Student: The target is the sulfurtransferase TusB from Gammaproteobacteria. Where does this 63-residue minibinder sit on it?

Target: MLLHTVNKSAFNHSALGDCLRVAAPNDAVLLIENGVYGALNSSQDETDYSQRIKQLSANGARFYVLRADCEARGLDDSALLPAFQVTDDAGFVALAAEASATQSWY

Starting binder: SLEEKRRRAWAKFAEIIGRYKARFGTVVPKPEHLAIIIKATARKTGLTEEQAREVYEEVQASL

Predicted starting complex, target first:
């Protein structure tokens, strides 16, 4: 299992898109900092990755956002795509420890 | 072998400390986070938690 971290918004950066192209079943994807905007439910943006995220999640990939980064940006749980689970710093540490390797996307 | 398990644990602790510093600005995890790191690394490498803690302390001493 690989842990992917994404710290750039999908609105202005290709980091999330690049991550989603290489993520495998049972990998974990954790959005941090400005990357948490990639979890928003937006069907009107050219960078709408909701269907790809849904497909990966159906194949066993796990998707997370950090609570602290969401709170800092005023993002409520109800605004997030269903596949995303809100986690915290302890959850980040647990994922990093569980993973065989970590890939950063920025 | 025990030597191999310790080597894998060493590499994992060095990686995690680097990730921890990048996220939290310190190489010293708070106690709750350290407990998670030790337990997960012991399970992953086949070490006991005591053995994993010994390796962790060696990694910290090398910083």
């Amino acid at each position: 299992m690989l842990l992917h971290t994404v710290n750039k918004s999908a609105f202005n950066h290709s980091a999330l898109g690049d991550c989603l192209r290489v993520a495998a079943p049972n990998d974990a994807v954790l959005l941090i900092e400005n990357g948490v905007y990639g979890a928003l439910n937006s069907s009107q943006d050219e960078t709408d990755y909701s269907q790809r995220i849904k497909q990966l999640s159906a194949n066993g990939a796990r998707f997370y956002v950090l609570r602290a980064d969401c709170e800092a940006r005023g993002l409520d749980d109800s605004a997030l795509l269903p596949a995303f689970q809100v986690t915290d710093d302890a959850g980040f540490v647990a994922l990093a420890a569980e993973a065989s390797a970590t890939q950063s996307w920025y | 072998s025990l030597e191999e398990k310790r080597r894998r644990a060493w590499a994992k602790f060095a990686e995690i400390i680097g990730r921890y510093k990048a996220r939290f600005g310190t190489v010293v995890p708070k106690p709750e986070h350290l407990a998670i790191i030790i337990k997960a690394t012991a399970r992953k490498t086949g070490l006991t938690e005591e053995q994993a803690r010994e390796v962790y302390e060696e990694v910290q001493a090398s910083l």

Tutor: The binder's first two helices lie mainly against the target's helix from D89 to E98 and the loop and strand that follow, A99 to T102. All structures and outcomes here are computed predictions, not laboratory measurements. Each variant is built on and compared with the reference, the best design so far.

Student: The first variant combines I16M, I37V and K44I. In the binder, I16 on helix 1 touches target A97, while on helix 2, I37 touches target V93 and K44 hydrogen-bonds to target E98's backbone. What happens?

Tutor: Predicted affinity is lower, so the start remains the reference. The binder cannot be placed reliably. Isoleucine cannot supply lysine's side-chain hydrogen bond, but any of the changes could be responsible.

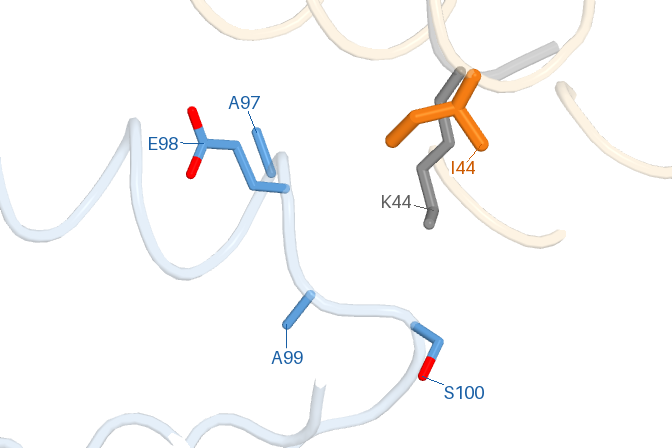
Binder change K44I near target A97 to S100, with the old side chain gray, the new one orange and target residues blue. Only one of the repeated predictions is pictured each time, with dashes for its possible hydrogen bonds; only those that persist from model to model count as bonds in the text.

Student: What about I16L, K21L and I37M? The isoleucines touch target A97 and V93, and binder K21 has no lasting contact.

Tutor: Predicted binding is greatly improved, and this becomes the reference. Binder L16 reaches target A96 as well as A97, M37 stays against target V93, and L21 remains without a partner. Binder R19 also trades a hydrogen bond with target T5 for one with T102's backbone. A closer fit to the nonpolar patch is plausible, though this variant isolates no single change.

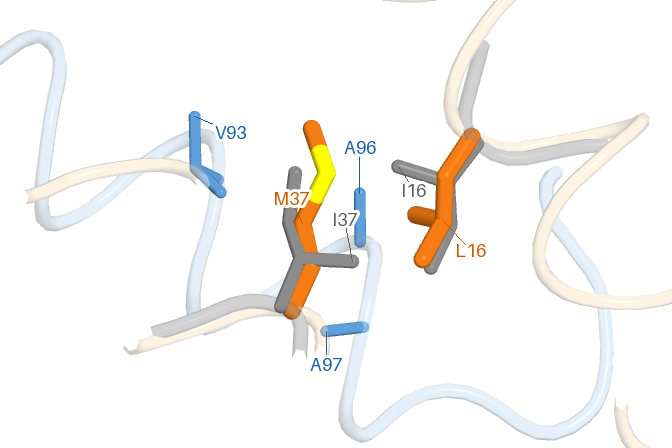
Binder changes I16L and I37M beside target V93, A96 and A97.

Student: R19E reverses a charge on helix 1. The arginine rests against target T102 and hydrogen-bonds to its backbone and to target S104. How does it fare?

Tutor: It is superior by the score and is carried forward. Binder E19 still touches target T102 without those bonds, and binder R23 gains a salt bridge to target E33. Removing a neighboring positive charge may let R23 settle more favorably.

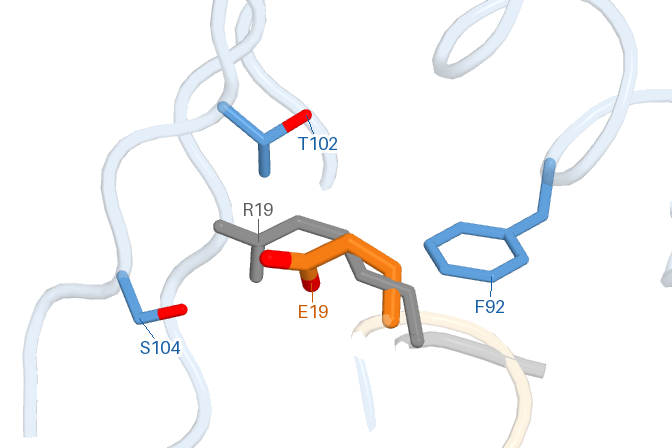
Binder change R19E with target F92, T102 and S104.

Student: On helix 2, H33 lies against target D89, A90 and V93. What does H33L do?

Tutor: It is expected to hurt badly. Leucine keeps those neighbors, but binder Y20 loses target V93, binder A40 loses target A97, and the bridge to target E33 disappears. Histidine's flat, polar ring may suit the spot beside the acidic D89 and help seat both helices.

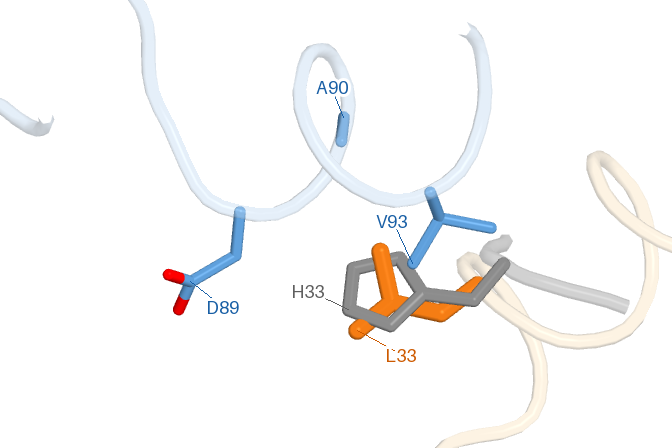
Binder change H33L beside target D89, A90 and V93.

Student: Take K12Q, E15L and F24D on helix 1. K12 touches target A97 and hydrogen-bonds to the backbone of A96 and A99. E15 hydrogen-bonds to target T102, and F24 leans on target D89 and F92.

Tutor: Predicted affinity is far lower, with no dependable bound arrangement. Aspartate would put negative charge near target D89, and leucine cannot make glutamate's hydrogen bonds, but the individual costs are unknown.

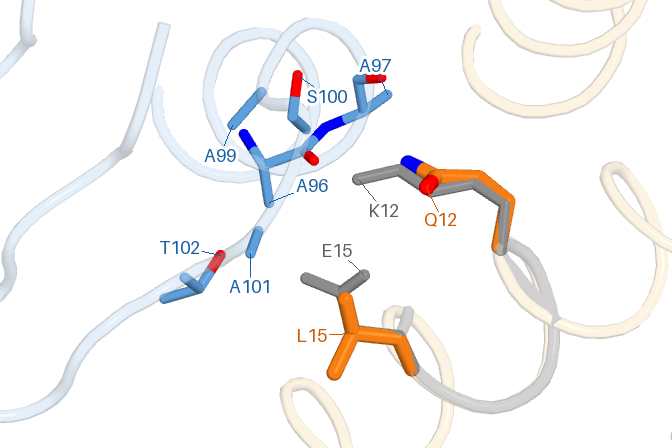
Binder changes K12Q and E15L, laid onto the earlier design's pose, near target A96, A97, A99 and T102.

Student: Would H33K suit the histidine's place against target D89, A90 and V93?

Tutor: Predicted binding is sharply reduced, and the binder's position becomes uncertain. A positive charge near target D89 is apparently no substitute for the compact ring.

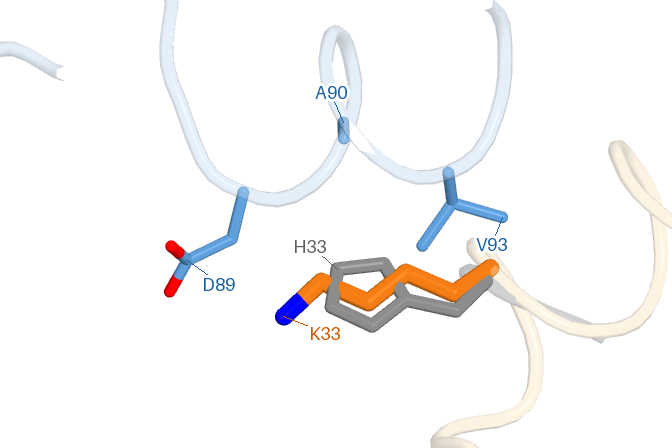
Binder change H33K with target D89, A90 and V93.

Student: And L16S, where leucine covers target A96 and A97?

Tutor: That variant is far inferior by the score. Serine only grazes target A97, and binder R23 loses its bridge to target E33. The alanines offer methyl groups, which a short polar side chain probably leaves uncovered.

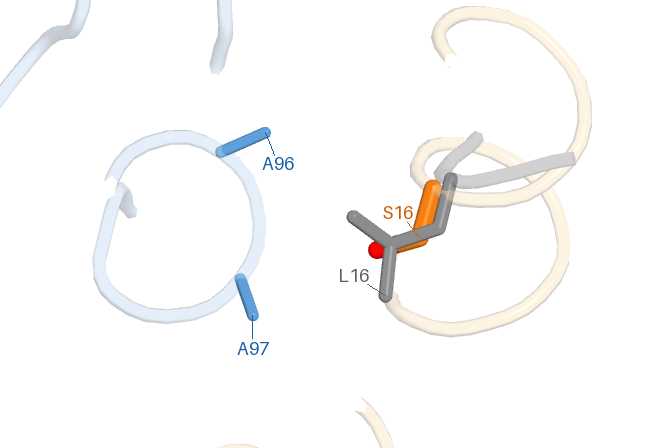
Binder change L16S beside target A96 and A97.

Student: L21K restores the starting lysine where leucine has no consistent target partner. Does it matter?

Tutor: Predicted binding is essentially unchanged, and the reference keeps L21. Lysine finds no partner either, suggesting that the earlier gain came from binder positions 16, 37 or both. The bridge to target E33 disappears here too, so it seems dispensable.

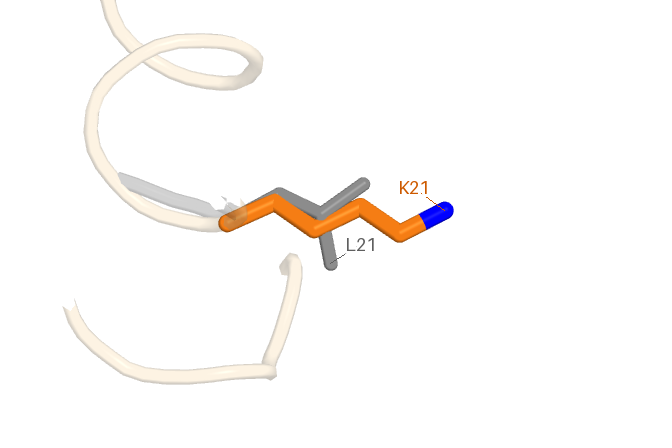
Binder change L21K, with no target residue close enough to be drawn.

Student: M37A shortens a side chain that rests on target V93. What follows?

Tutor: Predicted affinity is lower. Alanine merely brushes target V93 and A97, so this position probably needs more length to span the gap.

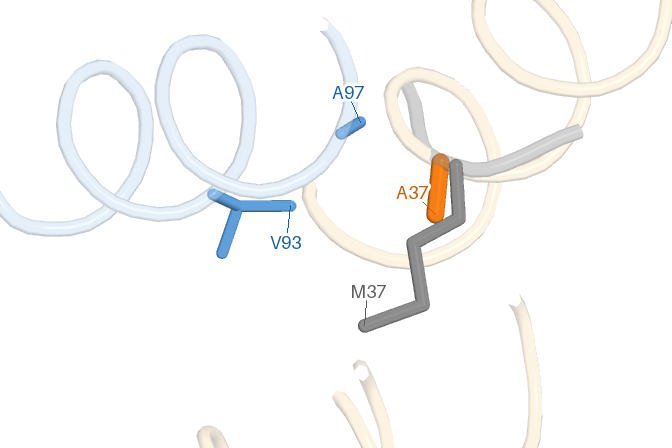
Binder change M37A near target V93 and A97.

Student: How about L16Y, E19Q and I36V? L16 contacts target A96 and A97, E19 contacts target T102, and I36 on helix 2 meets target A90, V93 and A94.

Tutor: Together they are expected to hurt greatly, and no trustworthy complex emerges. Tyrosine may crowd the alanines while valine leaves a gap, but the effects cannot be separated.

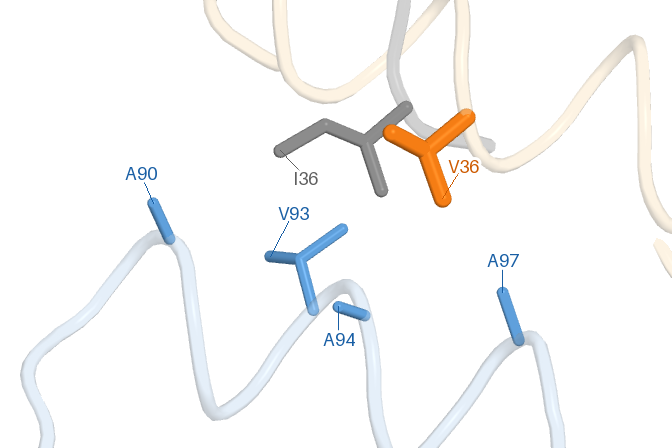
Binder change I36V with target A90, V93, A94 and A97.

Student: E15Y replaces the helix 1 glutamate that hydrogen-bonds to target T102's backbone and side chain. What is the result?

Tutor: Predicted affinity is higher, making this the reference. Binder Y15 retains a hydrogen bond to target T102, adds one to A96's backbone, and lies against target A96 and A101. Binder K12 shifts its backbone bond from target A96 to A97, and the bridge to target E33 is lost. Tyrosine likely helps by adding ring packing while still offering a polar group.

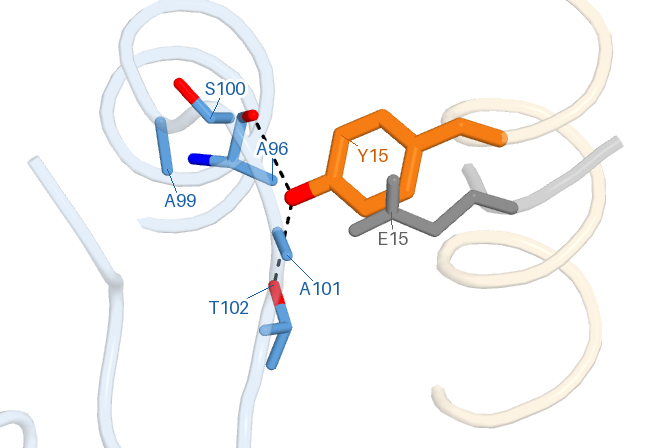
Binder change E15Y beside target A96 and A99 to T102.

Student: Consider Y15N, Y20I and E32R. Y15 has those contacts with target A96, A101 and T102, Y20 presses on target V93, and E32 on helix 2 skims target A90.

Tutor: Predicted binding is much reduced. Binder N15 holds no lasting contact, I20 scarcely reaches target V93, and R32 only skims A90, although binder K12 regains its bond to target A96. Losing the aromatic rings is a likely cause, with neither one's share established.

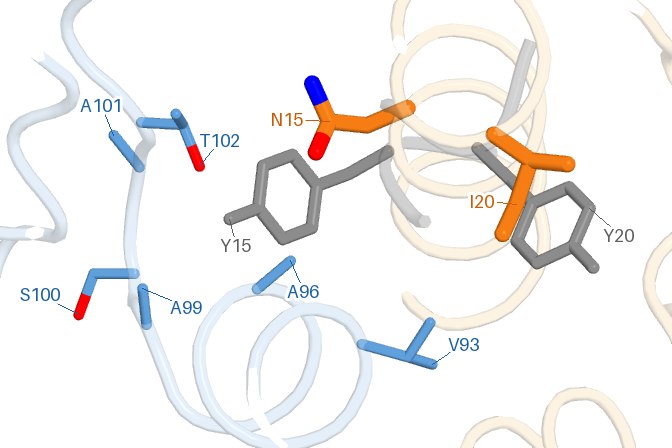
Binder changes Y15N and Y20I near target V93, A96, A101 and T102.

Student: What of R23M, H33R and I36F? R23 forms a salt bridge with target D89 and touches F92. H33 meets target D89, A90 and V93, and I36 meets target A90, V93 and A94.

Tutor: By the score this is far inferior, and its placement is unresolved. Methionine cannot form the salt bridge, and the larger side chains may crowd the target helix. Either could contribute.

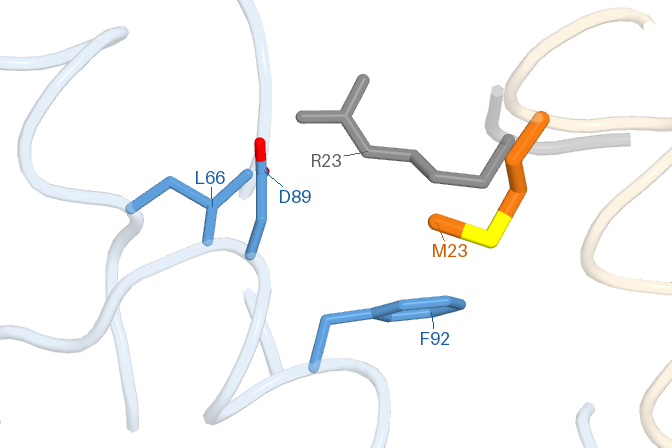
Binder change R23M, laid onto the earlier design's pose, with target L66, D89 and F92.

Student: Suppose the changes are Y15W, L16I and R23H. Y15 engages target A96, A101 and T102, L16 covers target A96 and A97, and R23 contacts target D89 and F92.

Tutor: Predicted affinity is much lower, with no structure reliable enough to read contacts from. Tryptophan lacks the hydroxyl, isoleucine branches closer to the backbone, and histidine is shorter than arginine and mostly neutral. Each might spoil the fit.

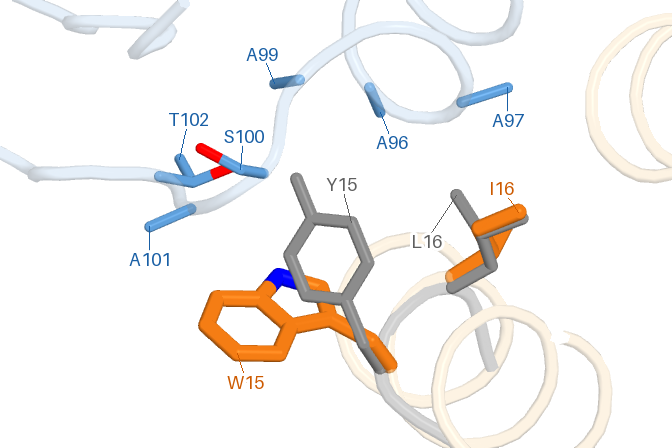
Binder changes Y15W and L16I beside target A96, A97, A101 and T102.

Student: And Y15L, H33Y and I36V? Y15 spans target A96, A101 and T102, while H33 and I36 share target A90 and V93, also touching D89 and A94 respectively.

Tutor: This combination is expected to hurt severely. The binder has no convincing position, so the cause is uncertain. Leucine gives up tyrosine's hydrogen bonds, and the other changes may distort the packing of helix 2.

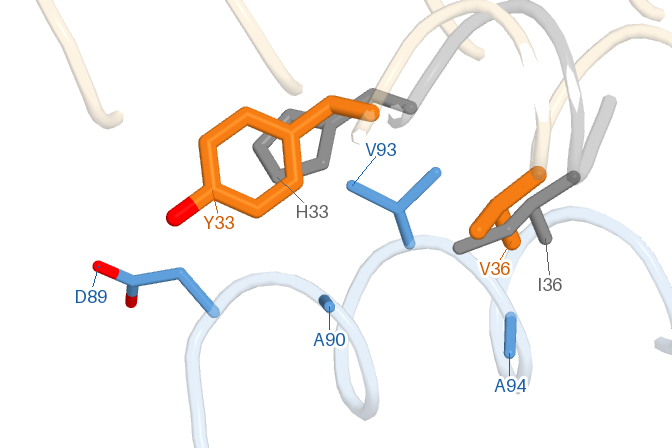
Binder changes H33Y and I36V with target D89, A90, V93 and A94.

Student: H33N keeps a polar side chain where histidine meets target D89, A90 and V93. How does it compare?

Tutor: It is far inferior to the reference by the score. Asparagine retains only target V93, suggesting that polarity without the ring's size and shape is insufficient.

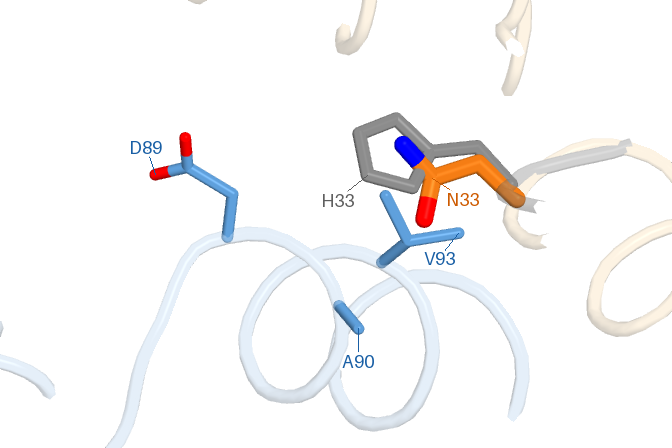
Binder change H33N near target D89, A90 and V93.

Student: What does H33R do alone, at that same contact with target D89, A90 and V93?

Tutor: Predicted binding is strongly reduced, and no clear docking arrangement appears. Like lysine, arginine may be too long and flexible here, despite the nearby negative charge.

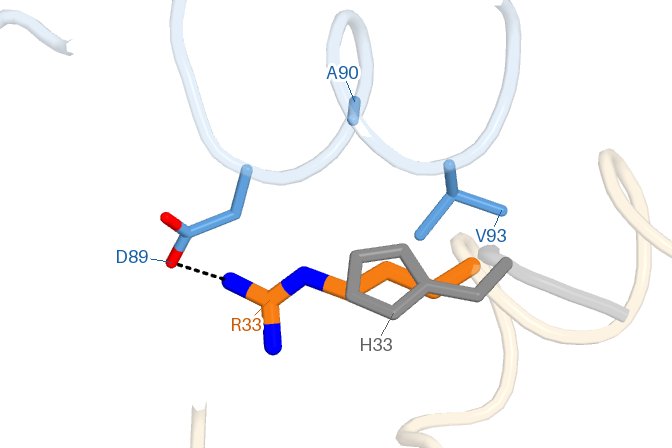
Binder change H33R beside target D89, A90 and V93.

Student: Which design is best overall?

Tutor: The one carrying E15Y, I16L, R19E, K21L and I37M. Its predicted affinity is far higher than the start's, and its interface is modelled with confidence.

Final binder: SLEEKRRRAWAKFAYLIGEYLARFGTVVPKPEHLAIMIKATARKTGLTEEQAREVYEEVQASL

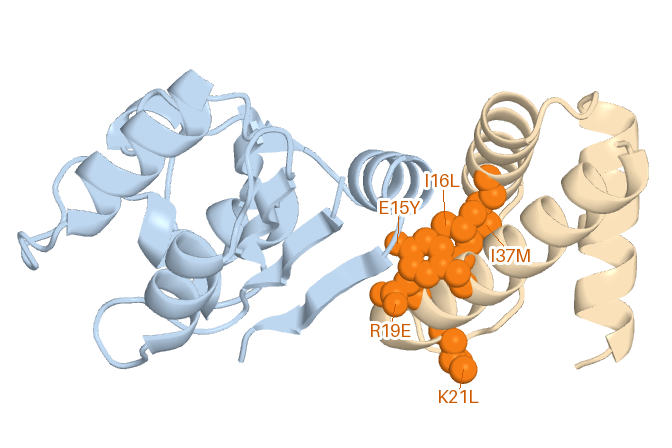
The whole final complex, with the target pale blue, the binder pale orange and side chains that differ from the start as orange spheres.

Student: So what does this target want from a binder?

Tutor: The predictions favor fitted nonpolar cover for the target helix's alanines and valine: binder L16 over target A96 and A97, with Y20, I36 and M37 around target V93. They particularly favor histidine at binder position 33, over leucine, lysine, asparagine and arginine.

Around that core, they favor tyrosine at binder position 15, combining packing with hydrogen bonds, and glutamate over arginine at 19. Binder K12 and K44 bond to the target backbone where the helix ends, while R23 pairs with target D89 and joins binder F24 against target F92. Support for binder positions 12, 20, 23, 24, 36 and 44 is less direct, since they change only in combinations. Position 21 accepts either leucine or lysine.

The predictions argue against shrinking the side chains at binder positions 16 or 37, removing the rings at 15 and 20 together, or trading H33 for a long positive side chain just because an acidic target residue is nearby.